Side-chain chemistry at a nanobody interface with an RloB domain-containing protein

A surface that mixes greasy side chains with charges of both signs poses an awkward problem: a binder must cover the nonpolar patches without stranding charged groups away from water. The target, an RloB domain-containing protein from Pseudomonadota, presented such a surface across helices, strands and loops, and the binder was a nanobody. All structures and binding outcomes described here were computed, not measured.

Target sequence: MRRPQRRRIPQRRRLFVGCEGESERGYGAFLTRLIEDQQLAVHLDLVVLQPGGGDPCGIVELAARRIAQKQKSRGEPYDRKIVLLDADRLGAVPERDQRLFQLSRRENIHLVWQRPCHEATLLHHIDGCERLDPQSTAGALRELRRRWNDYQKGMSANRLAERLDLDAVHRAAAVEQDLAVFLTEIGLVR

Starting nanobody: QVQLQESGGGLVQAGGSLRLSCAASERIFDAQIMGWFRQGPGKEREFAAAIFSFGGITYYADSVKGRFTISRDNDKNTVYLQMNSLKPDDTAVYYCAASFISSSPRGGSASGFNYWGQGTQVTVSS

A model of the two together, with the target as the first chain:
Amino acid sequence: MRRPQRRRIPQRRRLFVGCEGESERGYGAFLTRLIEDQQLAVHLDLVVLQPGGGDPCGIVELAARRIAQKQKSRGEPYDRKIVLLDADRLGAVPERDQRLFQLSRRENIHLVWQRPCHEATLLHHIDGCERLDPQSTAGALRELRRRWNDYQKGMSANRLAERLDLDAVHRAAAVEQDLAVFLTEIGLVR
Amino acid sequence: QVQLQESGGGLVQAGGSLRLSCAASERIFDAQIMGWFRQGPGKEREFAAAIFSFGGITYYADSVKGRFTISRDNDKNTVYLQMNSLKPDDTAVYYCAASFISSSPRGGSASGFNYWGQGTQVTVSS
């Protein structure tokens, strides 16, 4: 009696995804559902980069430390490294902005800038909102809640999936270039 | 001080090829995205191609896709635009651009780029 040969399934590509907060982690978990639905061989390692309230440089420094720690403990490198960041605090300390760009280049970390914040990026997932350009975090949240009245920060993947789908992701990718690069690496876009 | 410097422009016959170079200062080459824009006679400046330092990810305007190739050489702090199958409509001043914060609003928007070269003329004769 011949047993079927057990083939080793190719390991999924592991991507580090640094999340400034729970809202970005929820979004990453929503993307994971789409990855699974599309049967893509990608694993998103979602890592919340707190302590909260850090500037963009501090967040990228923390990301670099967490990447090194996790690569050492797992014994394998990440295929790609991404950090989602709010842009509303850039420019406050120019020397730290230069440091974060130098570090991200050195460590090969792709920065997904959310302008001014995560809620503006979510807004660009909503049909008809692709060209809205809120100038403040409060403005972004207001425009988002006008179209998504029960939106709450830190929504779970299940709650996000009630409103967002693959078409919404494609819409956002058309106007969010940093996000589009990340989504392309996943295989969700082009 | 010149932060981005284009070279390689000139006159070429339709169907021909040309390679543009953009030499960047060490600091500007740390930018997350570098790219090429062009401005034809009587036209607005438009996106042609971009390359991210991350993963070698590239973007192309539909009008040049399949004919133009953007690449980077990290040893020389230089980005290249290889232009093949050139058409008279490709006649333009080509500008190198860079940004540490790639775009919002749109992939290919000039407003998303903070650093610009002086431009190099490409003329495609029929």
């Amino acid at each position: 009696m011949r047993r079927p040969q057990r083939r080793r399934i190719p390991q999924r590509r592991r991507l580090f995804v640094g999340c400034e907060g729970e809202s970005e982690r929820g979004y990453g978990a929503f993307l994971t559902r789409l990855i699974e639905d599309q049967q893509l061989a990608v694993h998103l390692d979602l890592v919340v980069l707190q302590p909260g309230g850090g500037d963009p440089c501090g967040i990228v420094e923390l990301a670099a430390r967490r990447i090194a720690q996790k690569q050492k403990s797992r014994g394998e490198p990440y295929d790609r490294k991404i950090v989602l960041l709010d842009a509303d605090r850039l420019g406050a300390v120019p020397e730290r902005d230069q440091r974060l760009f130098q570090l991200s280049r050195r460590e090969n970390i792709h920065l997904v800038w959310q302008r001014p914040c995560h809620e503006a990026t979510l807004l660009h997932h909503i049909d008809g909102c692709e060209r809205l350009d809120p100038q403040s975090t409060a403005g972004a949240l207001r425009e988002l809640r006008r179209r998504w009245n029960d939106y709450q920060k830190g929504m779970s993947a299940n709650r996000l999936a009630e409103r967002l789908d693959l078409d919404a992701v494609h819409r956002a990718a058309a106007v969010e270039q940093d996000l589009a690069v990340f989504l392309t690496e996943i295989g969700l876009v082009r | 001080q010149v932060q981005l410097q284009e070279s390689g422009g000139g006159l070429v016959q339709a169907g021909g090829s040309l390679r543009l170079s953009c030499a960047a200062s060490e600091r500007i080459f740390d930018a997350q995205i570098m790219g090429w824009f062009r401005q034809g006679p009587g036209k607005e400046r438009e996106f042609a191609a971009a390359i991210f330092s991350f993963g070698g990810i590239t973007y192309y305007a539909d009008s040049v896709k399949g004919r133009f190739t953007i690449s980077r050489d990290n040893d020389k702090n230089t980005v290249y635009l290889q232009m093949n199958s050139l058409k008279p409509d490709d006649t333009a001043v080509y500008y190198c651009a860079a940004s540490f914060i790639s775009s919002s609003p749109r992939g290919g928007s000039a407003s998303g780029f903070n650093y610009w070269g002086q431009g190099t003329q490409v003329t495609v004769s029929s």

Residues were numbered sequentially along each chain, not by an antibody convention. In the starting model, the binder's CDR1 lay against target Arg105, His110 and Leu111, its CDR2 covered target Val181 and its neighbors, and its CDR3 reached target Leu90, Phe101 and Trp113. Each mutant was built from, and compared with, the best design so far, called the parent.

(1) It would seem from the prediction that S103K left affinity about where it was. Binder Ser103, in CDR3, had only grazed target Asp178, and the lysine only grazed target Arg115. Elsewhere, binder Pro105 gained a backbone hydrogen bond with target Gln177 and binder Arg106 a salt bridge with target Asp133, while binder Tyr59 stopped packing on target Val181. The parent was kept.

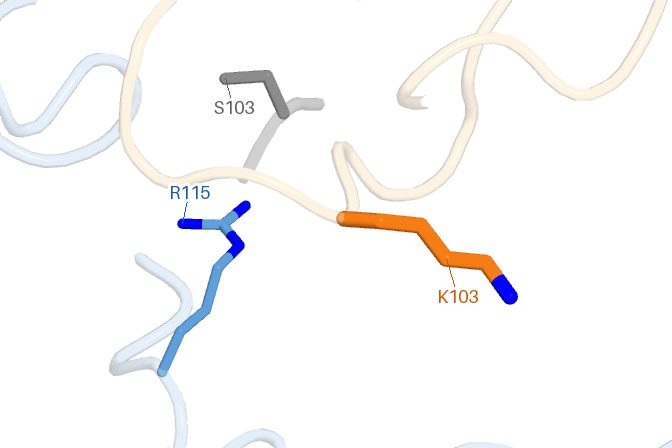
S103K near target Arg115, with the old binder laid onto the new pose, the old side chain gray, the new one orange and target residues blue. The close-ups each come from a single predicted structure, whose polar contacts are dashed; the text goes by what most predictions agree on, which may be fewer bonds.

(2) The S102R mutation severely compromised predicted affinity. Binder Ser102, in CDR3, had sat in light contact with target Trp113, Arg115, Gln177 and Asp178, and the mutant could not be placed reliably. A long cation was probably too large for this enclosed position, and may have been repelled by Arg115.

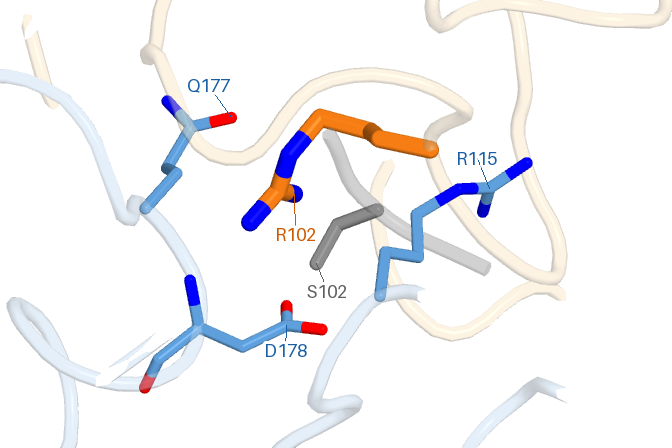
S102R, laid onto the parent's pose, beside target Arg115, Gln177 and Asp178.

(3) When F29Y was modeled, the complex was destabilized. Binder Phe29, in CDR1, had rested against target Arg105, whereas the tyrosine mutant found no dependable binding mode. The added hydroxyl may have lacked room or a partner, although the contacts did not establish this.

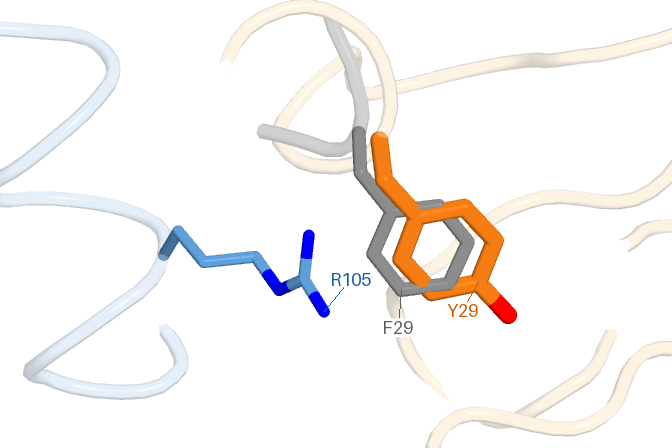
F29Y beside target Arg105.

(4) The double mutant S53K/F54Y gave a large predicted loss of affinity. In the binder's CDR2, Ser53 had brushed target Arg105 and Asn108, while Phe54 had lain against target Arg80, Ile82, His110, Val181 and Glu185. No credible complex emerged. Either a lysine near an arginine or a hydroxyl in a closely packed site could have been responsible.

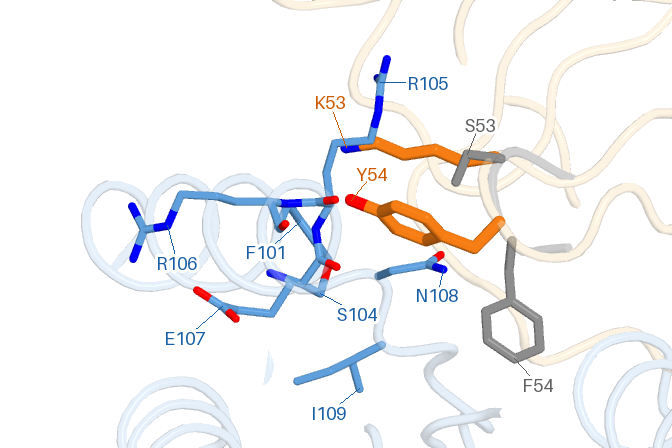
S53K and F54Y, laid onto the parent's pose, near target Phe101 and the stretch from Ser104 to Ile109.

(5) For Q32S, predicted binding worsened sharply. Binder Gln32, in CDR1, had packed against target His110 and Leu111, hydrogen-bonding to the Leu111 backbone and to target Asp178. The mutant's position on the target was uncertain. Serine, though also polar, was presumably too short to reach those partners.

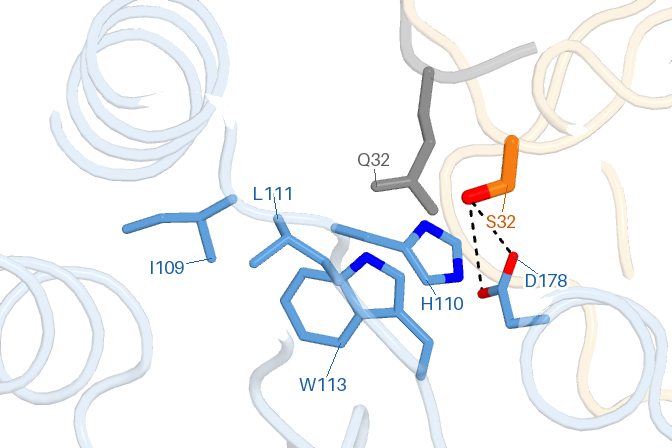
Q32S among target His110, Leu111, Trp113 and Asp178.

(6) D30S and F52R were evaluated together, and the computed verdict was strongly unfavorable. Binder Asp30, in CDR1, had formed a salt bridge with target Arg105, and binder Phe52, in CDR2, had covered target His110, Gln177 and Val181. The mutant gave up both an ion pair and an aromatic ring, and could not be docked with confidence. Their separate costs were unresolved.

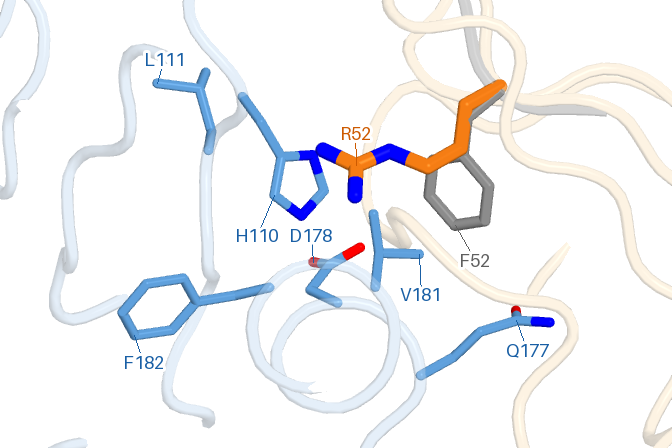
F52R in the double mutant, laid onto the parent's pose, near target His110, Gln177, Asp178 and Val181.

(7) S102T appeared to leave predicted affinity essentially unchanged. Threonine made firmer contact with target Gln177 than the binder's serine had, but binder Phe54 lost contact with target Ile82. The position evidently had room for a methyl group, in keeping with a need for something small. The parent was again retained.

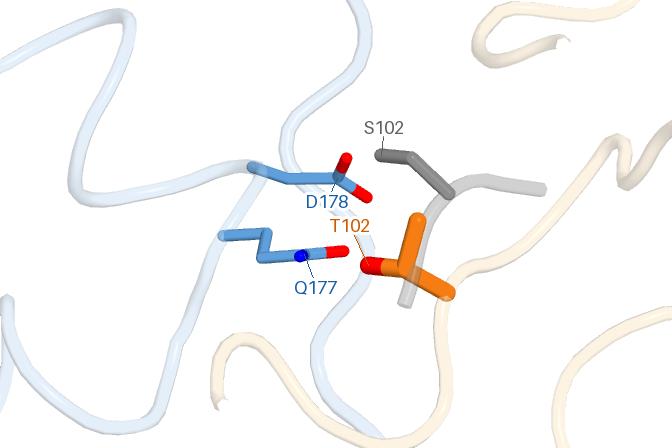
S102T beside target Gln177 and Asp178.

(8) Together, the F52Q and S102T mutations greatly compromised modeled affinity, and no trustworthy arrangement was found. Because S102T alone had been tolerated, suspicion fell on F52Q. A flexible, polar amide was probably a poor replacement for the binder ring that had covered target His110, Gln177 and Val181.

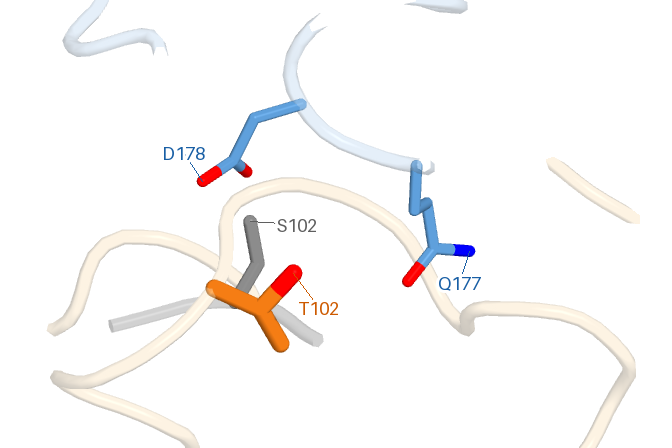
S102T in the double mutant, laid onto the parent's pose, beside target Gln177 and Asp178.

(9) When I57F was modeled, the complex was stabilized. Binder Ile57, in CDR2, had lain against target Val181 and Glu185. Phenylalanine kept both contacts and extended to target Thr184, although binder Tyr59 no longer packed on Val181. The broader ring seemed to cover this helical face more fully, and the mutant became the parent.

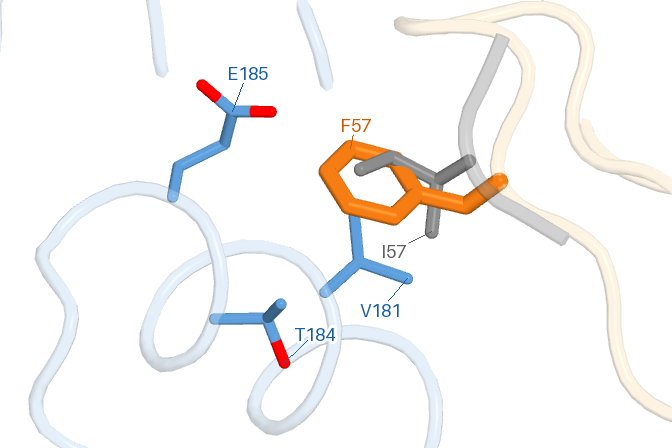
I57F against target Val181, Thr184 and Glu185.

(10) F52R, now on its own, gave a predicted loss of affinity. The binder's arginine formed a salt bridge with target Asp178 and still lay against target Val181, and binder Phe54 gained contact with target Asn108. However, the ring's packing against target His110 and Gln177 was gone. As the glutamine mutant had also suggested, polar interactions apparently could not replace aromatic coverage here.

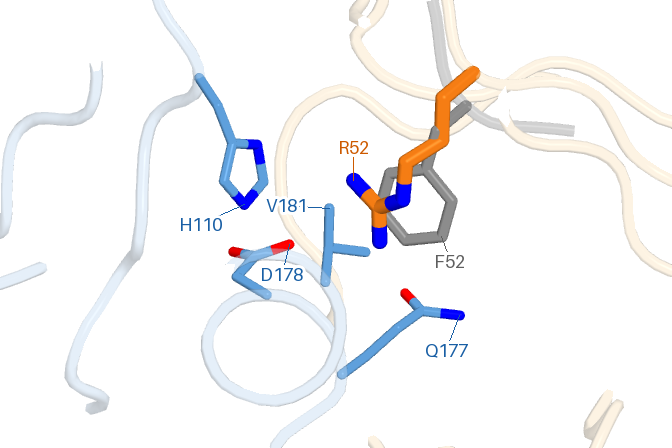
F52R among target His110, Gln177, Asp178 and Val181.

(11) With F100I, predicted binding deteriorated greatly. Binder Phe100, in CDR3, had met target Phe101 in a contact between aromatic rings, and the isoleucine mutant had no well-defined placement. Since both residues are hydrophobic, the size and flatness of the ring probably mattered.

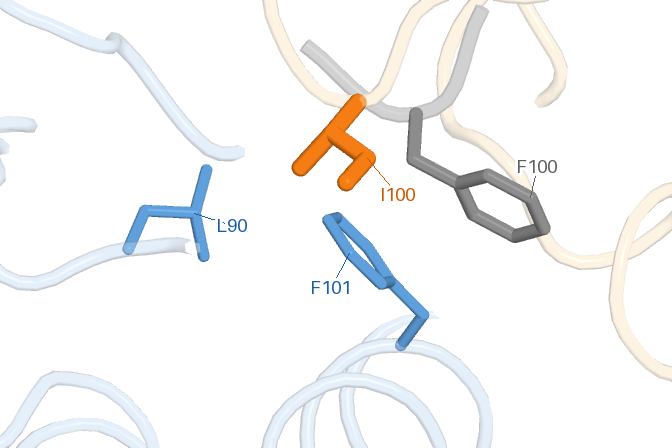
F100I near target Leu90 and Phe101.

(12) Y59R and S104E were evaluated as a pair, and the prediction was favorable. Binder Tyr59, in CDR2, had by now been resting on target Gln177, which the arginine only skimmed. Binder Ser104, in CDR3, had brushed target Arg115, whereas the glutamate made no persistent contact. Binder Arg106 also came near the like-charged target Arg131. These contacts did not explain the gain, and neither mutation could be credited alone. Both were carried forward.

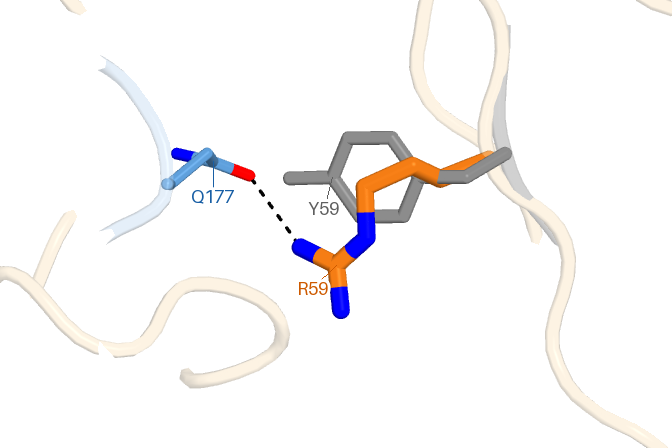
Y59R beside target Gln177.

(13) It would seem from the model that P105R raised affinity. Binder Pro105, in CDR3, had touched target Arg115 and shared a backbone hydrogen bond with target Gln177. Arginine preserved both and reached further, packing against target His124 and Val175. It hydrogen-bonded to His124 and to the backbone of target Glu130, Leu132 and Val175, and formed a salt bridge with target Asp133. Elsewhere, binder Ile101 gained contact with target Phe101, and binder Gln32 lost its bond to target Asp178. A pocket of backbone carbonyls beside a carboxylate suits a guanidinium group, which plausibly explained the gain. This mutant became the parent.

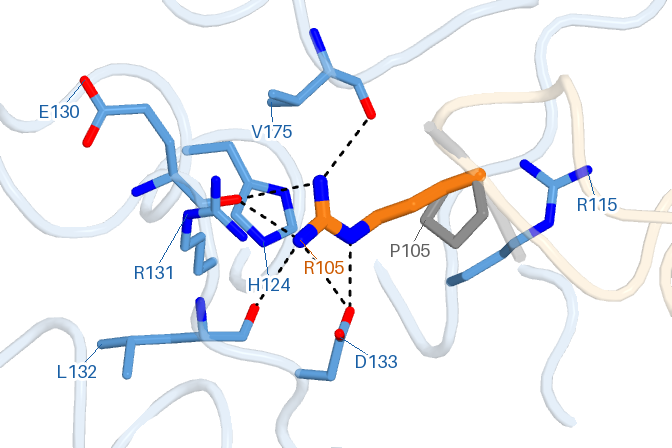
P105R among target Arg115, His124, Glu130, Leu132, Asp133 and Val175.

(14) The R27L mutation weakened predicted affinity. Binder Arg27, in CDR1, had made only glancing contact with target Gln98, and leucine packed against it more closely. The contacts therefore did not account for the loss, although a nonpolar group may have been ill suited to this polar edge.

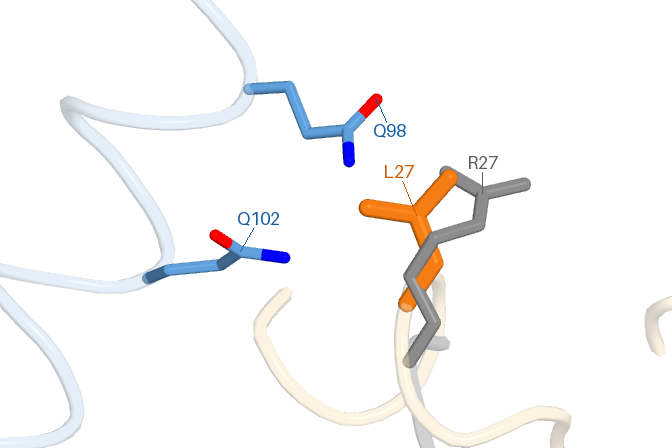
R27L near target Gln98 and Gln102.

(15) When I101P was modeled, the complex became less stable. Like the binder's CDR3 isoleucine, proline touched target Leu90, Phe101 and Trp113, but the nanobody shifted. Binder Gln32 gained contact with target His110 and a bond to target Asp178, and binder Phe54 exchanged target Ile82 for Asn108. Hydrogen bonds were lost from the binder's Ser102 backbone to target Arg115 and from binder Arg105 to target His124. Proline's constrained backbone may have distorted the loop.

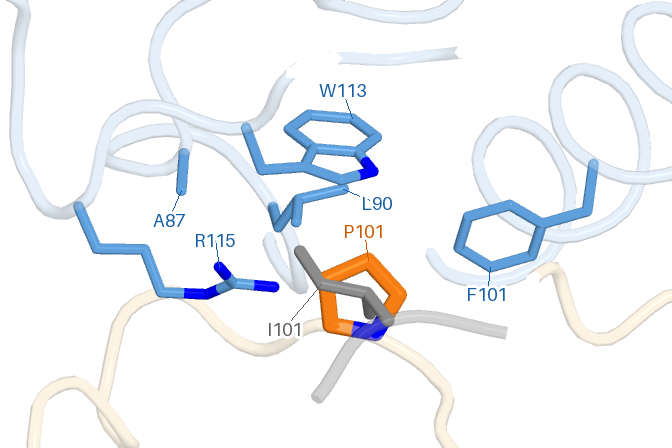
I101P among target Leu90, Phe101, Trp113 and Arg115.

(16) R105D gave a large predicted drop in affinity. The network around binder Arg105 disappeared, leaving an aspartate in slight contact with target Gln177. The nanobody moved, and the backbone of binder Ser102 lost its bond to target Arg115. A short anion could neither reach into the pocket nor donate hydrogen bonds to its carbonyls, which supported the interpretation given for arginine.

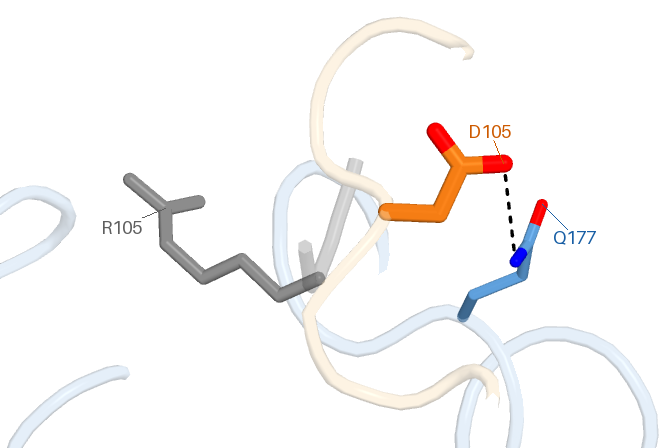
R105D beside target Gln177, with the old binder laid onto the new pose.

(17) For R27L combined with G108L, predicted binding worsened greatly. Binder Leu27 again lay against target Gln98, while Leu108, replacing a CDR3 glycine with no lasting target contact, just reached target Gln177. Binder Gln32 regained its bond to target Asp178, but binder Ile101 left target Phe101, and binder Arg105 lost its bonds to target His124 and the Glu130 backbone. The loss exceeded that of R27L alone, suggesting that glycine helped the loop keep its shape.

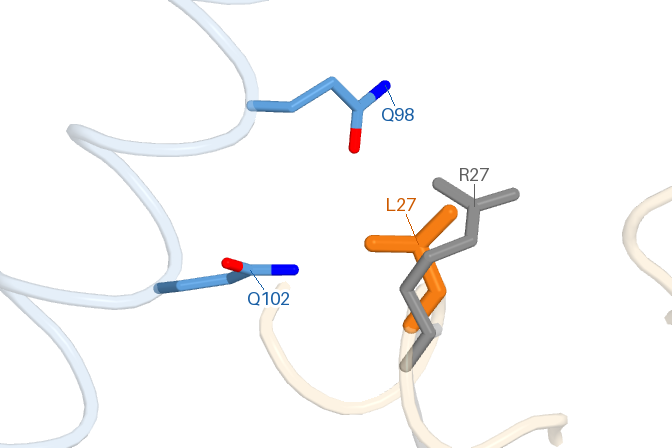
R27L in the double mutant, near target Gln98 and Gln102.

(18) D30W was evaluated, and the predicted effect was strongly unfavorable. Binder Asp30 had lain against target Arg105. Tryptophan spread across target Gln102, Arg105 and Arg106, and its backbone hydrogen-bonded to that same Arg105. Meanwhile, binder Ile101 lost contact with target Phe101, and the binder's own Arg105 lost its bond to the target's Val175 backbone. The bulky ring may have disturbed the seating of CDR3, besides removing a negative charge from a basic patch.

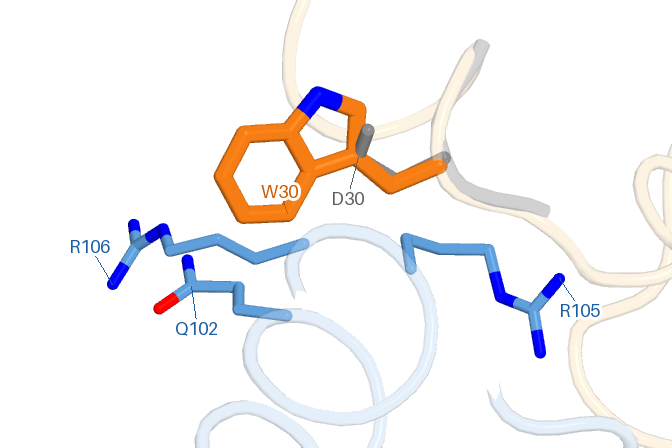
D30W against target Gln102, Arg105 and Arg106.

The best design overall was mutant 13, carrying I57F, Y59R, S104E and P105R. It was predicted to bind far better than the starting nanobody, although its interface was modeled with only moderate confidence.

Final nanobody: QVQLQESGGGLVQAGGSLRLSCAASERIFDAQIMGWFRQGPGKEREFAAAIFSFGGFTRYADSVKGRFTISRDNDKNTVYLQMNSLKPDDTAVYYCAASFISSERRGGSASGFNYWGQGTQVTVSS

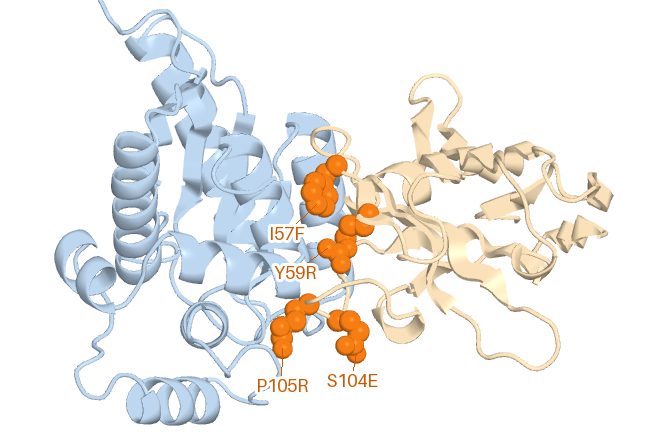
The final complex, with the target pale blue, the binder pale orange and the side chains that differ from the start shown as orange spheres.

Taken together, the predictions favored a binder that combined aromatic coverage with a well-placed cation. Phenylalanines at binder positions 52, 54 and 57 covered the surface around target His110 and Val181, although position 54 was never varied alone. Phenylalanine was also preferred at binder position 29, against target Arg105, and at 100, against target Phe101, with isoleucine at 101 meeting target Leu90 and Trp113. Among polar residues, the models favored arginine at binder position 105, in the pocket beside target Asp133, a glutamine at 32 long enough to reach the target's Leu111 backbone, and a small serine or threonine at 102. They disfavored polar replacements for binder Phe52, an acid at 105, proline at 101, leucine at 27, and bulk at 30, 102 and probably 108. Additional local contact was a poor guide when it came at the expense of interactions made by CDR3.